# Fitting a minibinder to the strands and helix of pantoate kinase

The surface this binder covers is a set of beta strands with a helix alongside and loops at the rim, where hydrophobic side chains sit among charged ones. It belongs to pantoate kinase from Thermoproteaceae, and the binder is a helical miniprotein of 63 residues. Every structure and outcome here is a computer prediction, unconfirmed by experiment.

Target sequence: MSRRLFIPHHVTGFWVPVYTDNPITTGSLGVGVLVGGAVASYVPGGVWYNDTPLEGGLGVRISSQFPLGYGYAASAVVSIAKAVGELGLSREAFAKAHVEEVSRRTGLGDVLAIYTGGCLVVRVRPGAPGVGEAYSLPCPAVYVVTLDLARVDTGVVLQTRHEALVKAGGEAYRAFMKNPSFQTFLHLAAEFSRRVGFLDERLEALERHRGVLGLFVKKGVAAVFVEREWALDVARIAERLGRVHLEPLRELRVAWI

Starting binder: MSEREVAEEVVKKYRNPTEEEVEKALEFIEDLKEAGYIPKNPSDEEVREAVKLLFKLNGEKIK

Computed backbone of the complex, before any changes:
């Protein structure tokens, strides 16, 4: 079988972890954007992400421009690809992927966001698809320039920054829900990244560039949102700081292709 | 060749050749025209270089 699955990546702007005794009800509240994404090809030879073998078993090769471990939800992409290969494209597959992410401490809300689809995904109840709830808001017709700043272990961030995430994330989420919009999201995500300590001082100068609507940092990923006519200029400046990815914001969903 | 055909030719050289990637390339070409980086009626080579630039910026390598 040579079917290919398209899977968006996700970059959270702000979130608050919500832990329960049950991985099905564990998750996060928050807001993020879908970007990319990845293409999974179901062929024998184990599970691969780009040139990296991950495990044996059901064969799936996942191709993506975004690296594992930076903040692009690449672990969620892998978990989804594996689960869909086993169970088909179904809510049950996404729920299994979510449980794997929670159990491995590689993410809390990414699978729900990717399952939901759209562009600006608002998670309003924590949990696996079928239990958690999210919806999508439209994005403006702009580019996002992302930067690979550093690999960052999700489990370490969740443990060492828990109180900051709960406090700053809760405030951002409550403020967002009073006036939900992309502009509000961008403002609150920038403030959240400052408060949690994700912000890289080199990016503050880039934030002031003509055409930039704003930026935030999630773990080792910077996301810079820029008007179309300034996107190339901004990307060229950003690439002096690290590897960049230039993506238009658009509606994205997991789908066979 | 049309712009779409030229863009598709370049996109097919990368590890993720999809219709969505062709559409992103065409959007980028239009944005470069509006910004004045390439003429409004670019040559095939100007189109190829624009698409290659997009993939280079995205960290993609020609297979």
């Amino acid at each position: 079988m040579s079917r290919r699955l398209f899977i968006p990546h996700h970059v959270t702007g702000f979130w608050v972890p919500v832990y329960t005794d049950n991985p099905i009800t564990t998750g996060s509240l928050g807001v993020g954007v879908l970007v990319g994404g990845a293409v999974a090809s179901y062929v024998p030879g184990g599970v691969w992400y780009n040139d990296t073998p991950l495990e044996g078993g059901l064969g799936v090769r996942i191709s993506s421009q975004f690296p594992l471990g930076y903040g692009y939800a690449a672990s969620a992409v892998v978990s989804i690809a594996k689960a869909v290969g086993e169970l088909g494209l179904s809510r049950e597959a996404f729920a299994k992927a979510h449980v794997e992410e929670v159990s491995r401490r590689t993410g809390l809300g990414d699978v729900l966001a990717i399952y939901t689809g759209g562009c600006l995904v608002v998670r309003v109840r924590p949990g696996a698809p079928g239990v958690g709830e999210a919806y999508s808001l439209p994005c403006p017709a702009v580019y996002v320039v992302t930067l690979d700043l550093a690999r960052v272990d999700t489990g370490v961030v969740l443990q060492t920054r828990h109180e900051a995430l709960v406090k700053a994330g809760g405030e951002a989420y409550r403020a967002f829900m009073k006036n939900p919009s992309f502009q509000t999201f961008l403002h609150l995500a920038a403030e959240f990244s400052r408060r949690v300590g994700f912000l890289d001082e080199r990016l503050e100068a880039l934030e002031r560039h003509r055409g930039v609507l704003g930026l935030f940092v999630k773990k080792g990923v910077a996301a810079v949102f820029v008007e179309r006519e300034w996107a190339l200029d901004v990307a060229r400046i950003a690439e002096r700081l690290g590897r960049v990815h230039l993506e238009p914001l658009r509606e994205l969903r997991v789908a066979w292709i | 060749m049309s712009e779409r055909e030229v863009a598709e030719e370049v996109v097919k050289k990368y590890r993720n050749p999809t219709e969505e990637e062709v559409e992103k390339a065409l959007e980028f070409i239009e944005d470069l025209k509006e910004a004045g980086y390439i003429p409004k009626n670019p040559s095939d080579e100007e189109v190829r270089e624009a698409v290659k630039l997009l993939f280079k910026l995205n960290g993609e390598k020609i297979k």

At the start, the binder's second helix runs from target F6, past E247 and P248, to Y143 and R228. Its third helix rests on target L232 and L246. Each mutant is made from, and compared with, the working design, meaning the best one so far. Swaps are always in the binder, and target residues are labelled as such.

## The second helix at target P248

Q: What does T18S/E27I/L32I/E34L do to the starting binder?

A: The mutant outperforms it in silico and becomes the working design. On the second helix, E27 forms salt bridges with target R228 and R250, whereas I27 lies against target P248, whose ring offers a nonpolar surface. I32 keeps only a faint version of the contact L32 makes with target L232. Loop position 18 still just grazes the target, and position 34 has no lasting contact either way. The proline contact is a plausible source of the gain, but no swap is isolated.

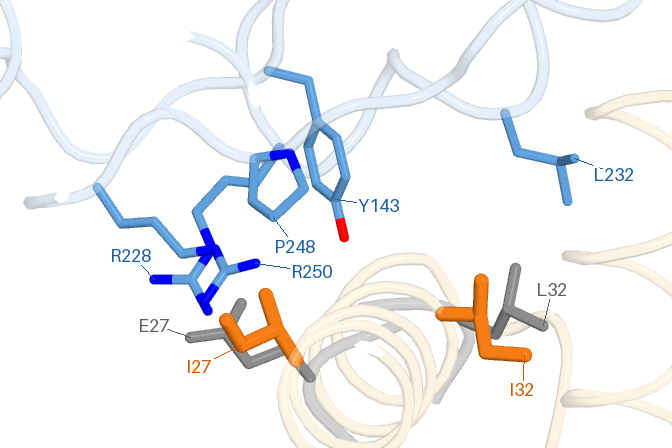
E27I and L32I, with old side chains in gray, new ones in orange, and target Y143, R228, L232, P248 and R250 in blue. Here and below, any dashes link polar atoms that lie close in one sampled model; the text follows the consensus of the predictions, so the two can differ.

## The third helix along target L246

Q: How does N58I fare on the third helix?

A: It is predicted to be severely damaging. N58 hydrogen bonds to target Q65 and the backbone of target L246, and also has a backbone hydrogen bond with target R243. With isoleucine, the binder cannot be placed reliably. The site probably needs a polar side chain, since isoleucine has nothing to replace the amide's hydrogen bonds.

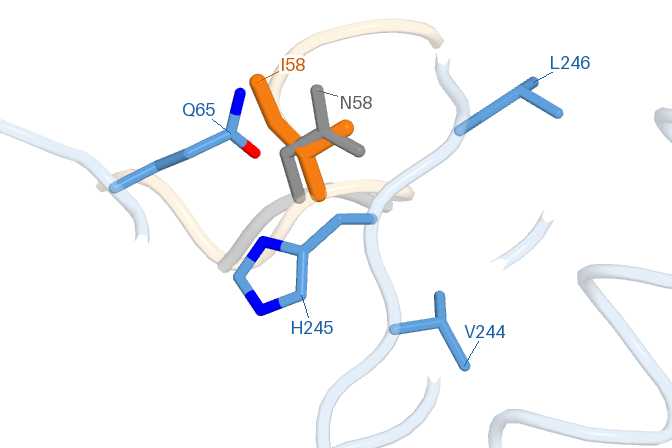
N58I laid onto the earlier pose, beside target Q65, V244, H245 and L246.

Q: And L57K, one residue away?

A: This mutant underperforms badly in silico. L57 only brushes target L232, R236, E239, V244 and L246, yet lysine here leaves no dependable binding mode. A charge may be costly in this partly hydrophobic hollow, however light the original contacts look.

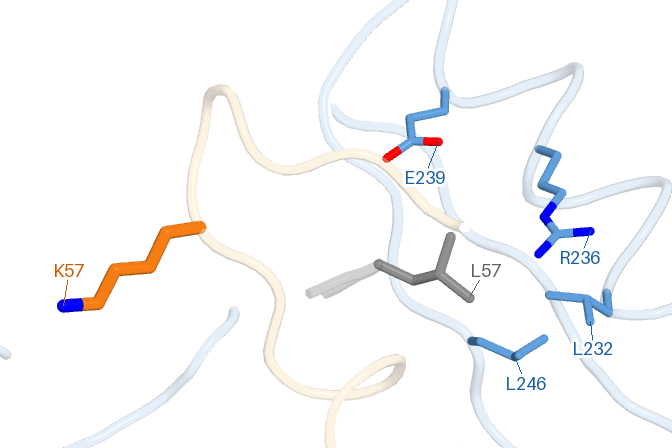
L57K overlaid on the earlier pose, with target L232, R236, E239 and L246.

## From target P248 to Y143

Q: What happens with I27H?

A: The swap is computed to be strongly unfavorable. I27 covers target P248, while the histidine mutant has no clear placement. A polar, rigid ring may fit poorly here. Polarity alone is unlikely to be the reason, because the starting binder docks with glutamate at this position.

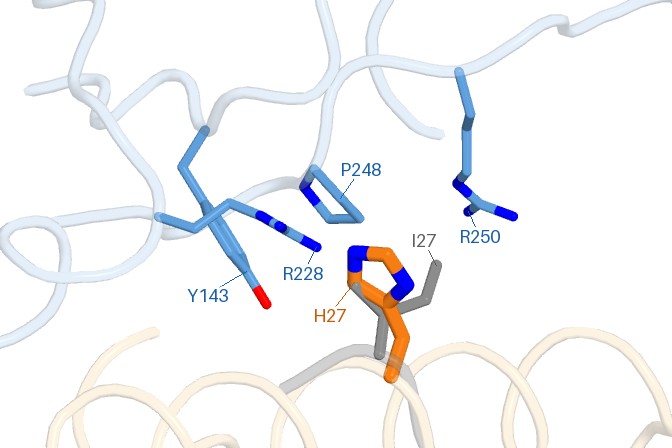
I27H among target Y143, R228, P248 and R250.

Q: What comes of P17W/S18L/K24E?

A: Together they underperform by a wide margin in silico. In the loop, W17 meets target F6, V39 and I257 but lacks the backbone hydrogen bond of P17 to target R4, and L18 makes no steady contact. On the second helix, K24E trades a salt bridge with target E247 for one with target R250. Elsewhere, E20 leaves target F6, and N58 loses its bonds to target Q65 and R243. The new contacts seem to come at the expense of established ones.

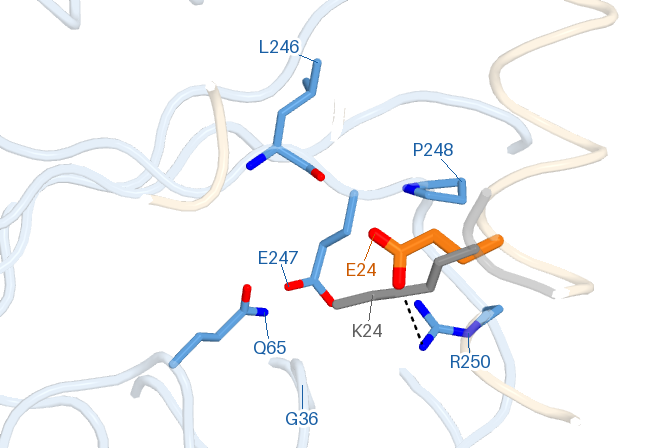
K24E with target Q65, E247, P248 and R250.

Q: How about R15T/D31N/I32M/Y37L?

A: The set is predicted to be highly damaging, and no trustworthy complex emerges. R15 and I32 touch the target only lightly. D31, on the second helix, hydrogen bonds to target Y143 and forms a salt bridge with target R228, while loop residue Y37 rests on target L232 and bonds to target D233. Asparagine removes the charge and leucine the hydroxyl, and either loss could matter.

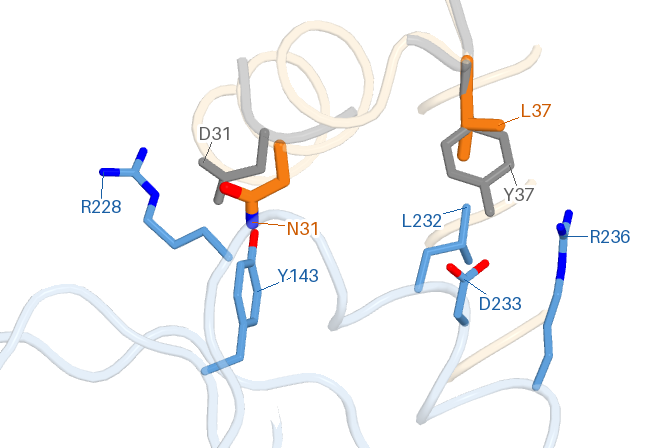
D31N and Y37L laid onto the earlier pose, near target Y143, R228, L232 and D233.

Q: What does D31W do alone?

A: It is computed to be very unfavorable, with the binder's position left uncertain. Tryptophan cannot pair with target R228 as a carboxylate does, and it needs much more room beside target Y143. This single swap suggests that the small acid is an anchor.

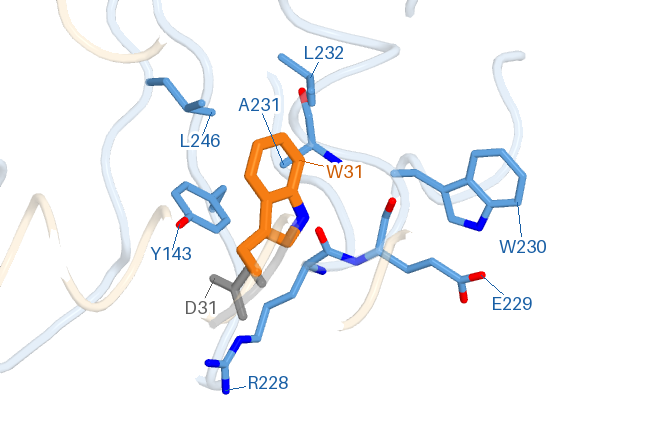
D31W superposed on the earlier pose, with target Y143, R228, E229 and L232.

Q: Where does I27P/L57F/E60R land?

A: It greatly underperforms the working design in silico and yields no reliable pose. Proline may disrupt the helix where I27 meets target P248, and phenylalanine adds bulk near target L246. In the loop after the third helix, E60R puts a positive charge where there was a salt bridge to target R243. These possible causes cannot be separated.

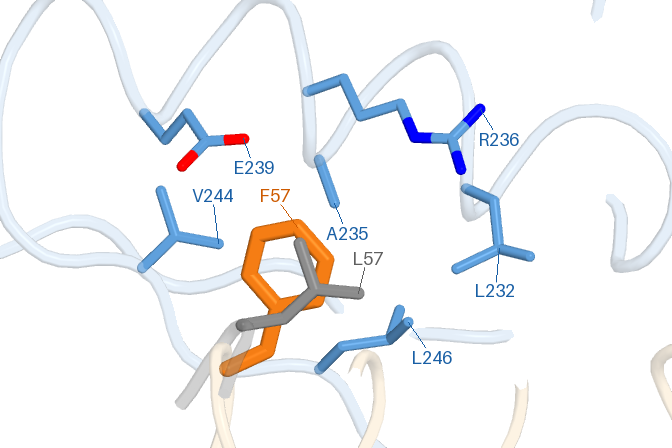
L57F beside target L232, A235, E239, V244 and L246.

## The rim at target F6 and R250

Q: What is the effect of E20Q on the second helix?

A: It is predicted to be strongly advantageous and joins the working design. Both side chains lie against target F6, but the salt bridge to target R250 gives way to a backbone hydrogen bond with that residue. Nearby, R15 gains contact with target Q65 and N16 bonds to target S41, although N58 loses its bond to target L246. Glutamine has glutamate's reach and can also donate hydrogen bonds, which may help this end of the binder settle.

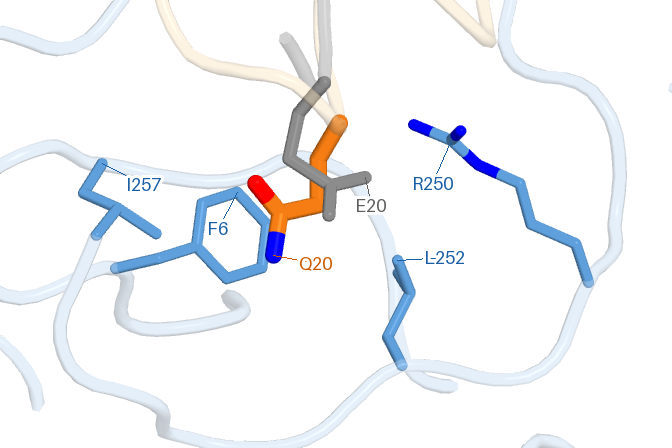
E20Q with target F6, R250, L252 and I257.

## The third helix and the loop at target D233

Q: What follows from the charge reversal E49K?

A: The swap is predicted to be tolerated, with essentially no change, and is not kept. Neither residue at this third-helix position holds a contact with the target. R15 shifts from target Q65 to S63 and S64, and N58 regains its bond to target L246, to no net effect.

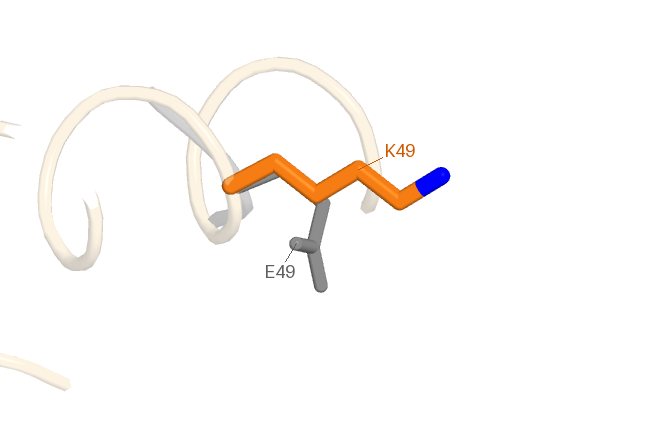
E49K, with no target residue near enough to draw.

Q: What if it comes as part of E21Q/Y37K/E49K?

A: This combination is computed to be favorable, and all three swaps carry forward. K37 forms a salt bridge with target D233, replacing the tyrosine's hydrogen bond there and its packing on target L232. Position 21 loses a slight touch on target Q65, and K49 stays out of contact. R15 also gains a salt bridge with target D51. Since E49K is neutral alone, the new charge pairs are a reasonable, unproven explanation.

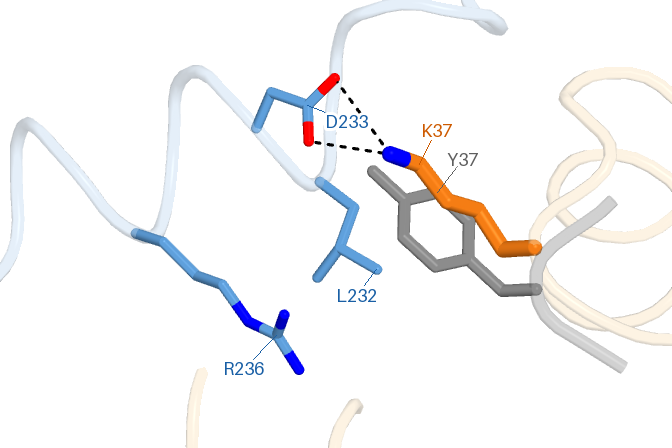
Y37K next to target L232, D233 and R236.

## The second helix across target R250, E247 and R228

Q: How does S18P/Q20E/I27E/K61Y compare?

A: It underperforms heavily in silico. E20 hardly reaches target R250 and lacks the packing of Q20 on target F6, while E27 exchanges target P248 for a salt bridge with target R228. In the loops, P18 meets target I257 and Y61 removes a like charge near target R243, but R15 and N16 lose their links to target D51, V39 and S41. Restoring the two starting glutamates is a likely cause, consistent with the earlier mutants.

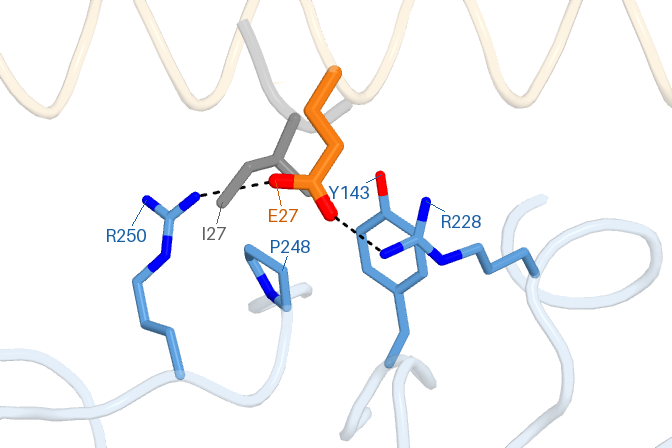
I27E facing target Y143, R228, P248 and R250.

Q: What about K24D/D31W/G59N?

A: The trio is predicted to be very damaging and has no convincing docked position. K24D puts an acid where lysine pairs with target E247, and G59N adds a side chain to a loop that skims target Q65, V244 and H245. D31W is already damaging alone in an earlier design, so this mutant says little about the other two.

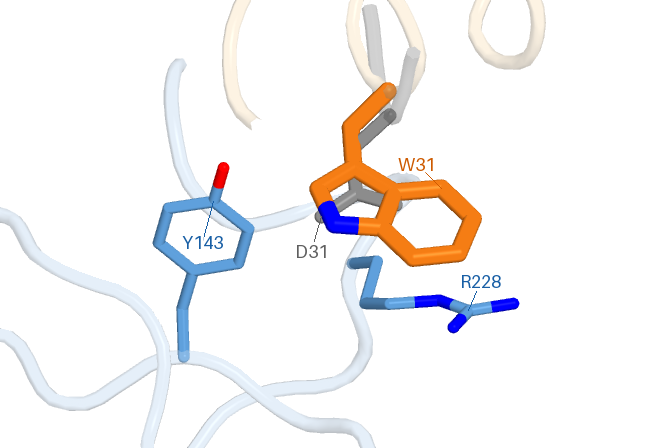
D31W against target Y143 and R228.

Q: What does K24R change?

A: It is predicted to be tolerated but brings no real gain, so lysine stays. Arginine preserves the salt bridge with target E247 and the contact with target P248. It adds a hydrogen bond to target Q65 and packing against target R250, whose like charge remains close. Either base appears able to do the job.

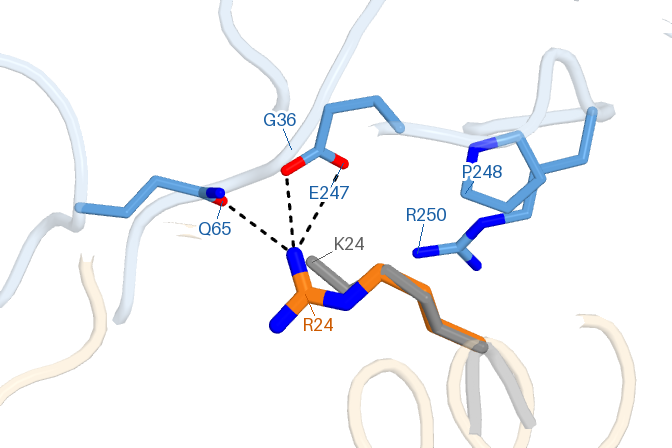
K24R among target Q65, E247, P248 and R250.

## The third helix and the flanking loops

Q: What results from Q20S/D31E/K37V/L57V?

A: The mutant is computed to be sharply unfavorable, and its placement is unresolved. Serine shortens the side chain that reaches target F6, glutamate lengthens the acid at target Y143 and R228, and valine cannot pair with target D233. L57, which now packs against target L246 and makes backbone-to-backbone hydrogen bonds with target H245 and L246, becomes smaller and beta-branched. Any of these could contribute.

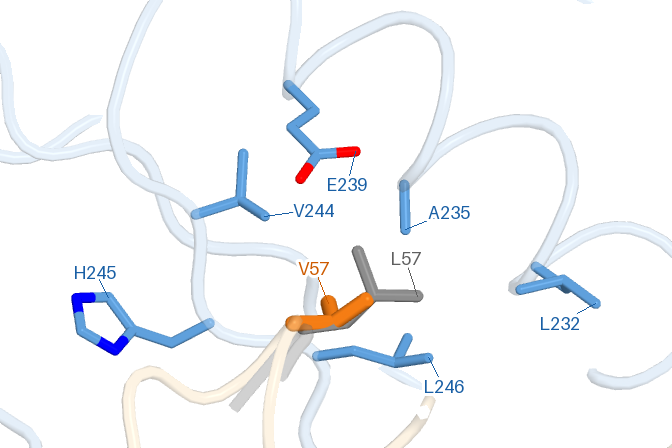
L57V laid onto the earlier pose, near target L232, V244, H245 and L246.

Q: How does the binder respond to R15F/I32F/K61L?

A: These swaps are predicted to be seriously damaging. None of the new hydrophobic side chains finds a steady partner. The R15 salt bridge to target D51 disappears, as does the light touch of I32 on target L232, and N16 lets go of target V39, S41 and S63. Losing this loop's hold may outweigh both the contacts gained elsewhere and the removal of K61's charge near target R243.

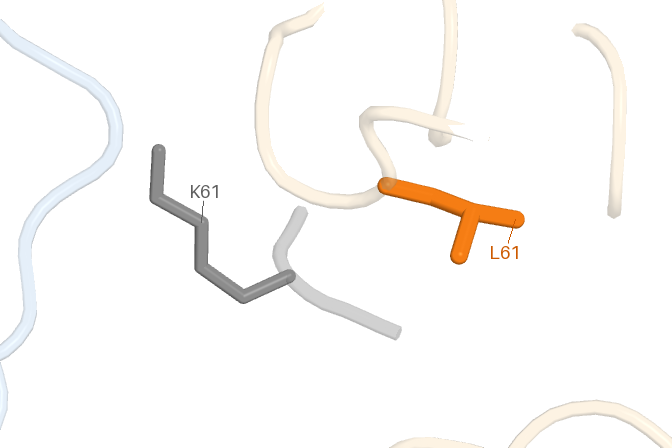
K61L, with the old binder laid onto the new pose and no target residue close enough to draw.

Q: And R15P/P17A/L53Y/L57I?

A: The mutant performs about level with the working design in silico and is not adopted. P15 gives up target D51 but rests on target S63, so that salt bridge seems dispensable in this setting. A17 keeps the backbone bond to target R4, and Y53 lies on target L232 as leucine does. I57 contacts target A235 and E239 in place of H245 and L246. Each changed position retains a partner, which may explain the tolerance.

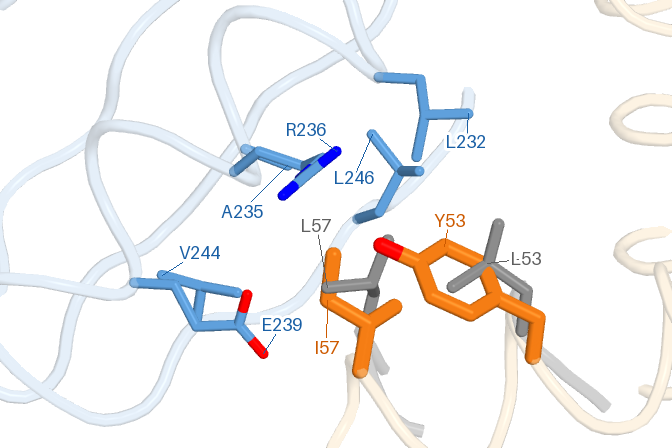
L57I and L53Y with target L232, A235, E239 and L246.

## The whole interface

The best design overall is T18S/E20Q/E21Q/E27I/L32I/E34L/Y37K/E49K. It far outperforms the starting binder in silico, and its interface is predicted with confidence.

Final binder: MSEREVAEEVVKKYRNPSEQQVEKALIFIEDIKLAGKIPKNPSDEEVRKAVKLLFKLNGEKIK

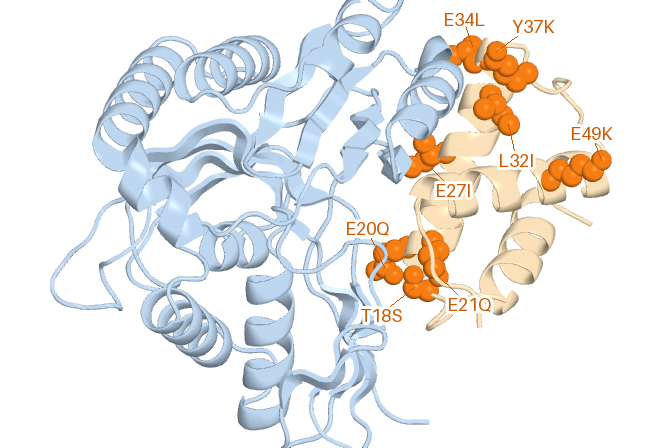
The final complex, with the target in pale blue, the binder in pale orange, and side chains that differ from the start as orange spheres.

On the second helix, the predictions favor a neutral amide at binder position 20, beside target F6 and R250, which is the one large gain traced to a single swap. They also favor lysine or arginine at 24 for target E247, isoleucine at 27 on target P248, and aspartate at 31 for target Y143 and R228. Binder F28 lies against target Y143 and L246, though no mutant tests it.

On the third helix, they favor asparagine at 58 and an aliphatic residue at 57, with leucine retained and isoleucine tolerated in one combination. In the loops, the preferred design pairs K37 with target D233 and keeps binder residues 15 to 17 against the target, although the evidence there comes from grouped swaps.

The predictions argue against lysine at 57, isoleucine at 58, histidine at 27 and tryptophan at 31, each very damaging alone. Mutants with an acid at 24 or extra hydrophobic bulk in the loops also fare poorly, with the blame less certain. A nearby target arginine does not always call for an acid: the favored design keeps one at 31, but uses uncharged side chains at 20 and 27.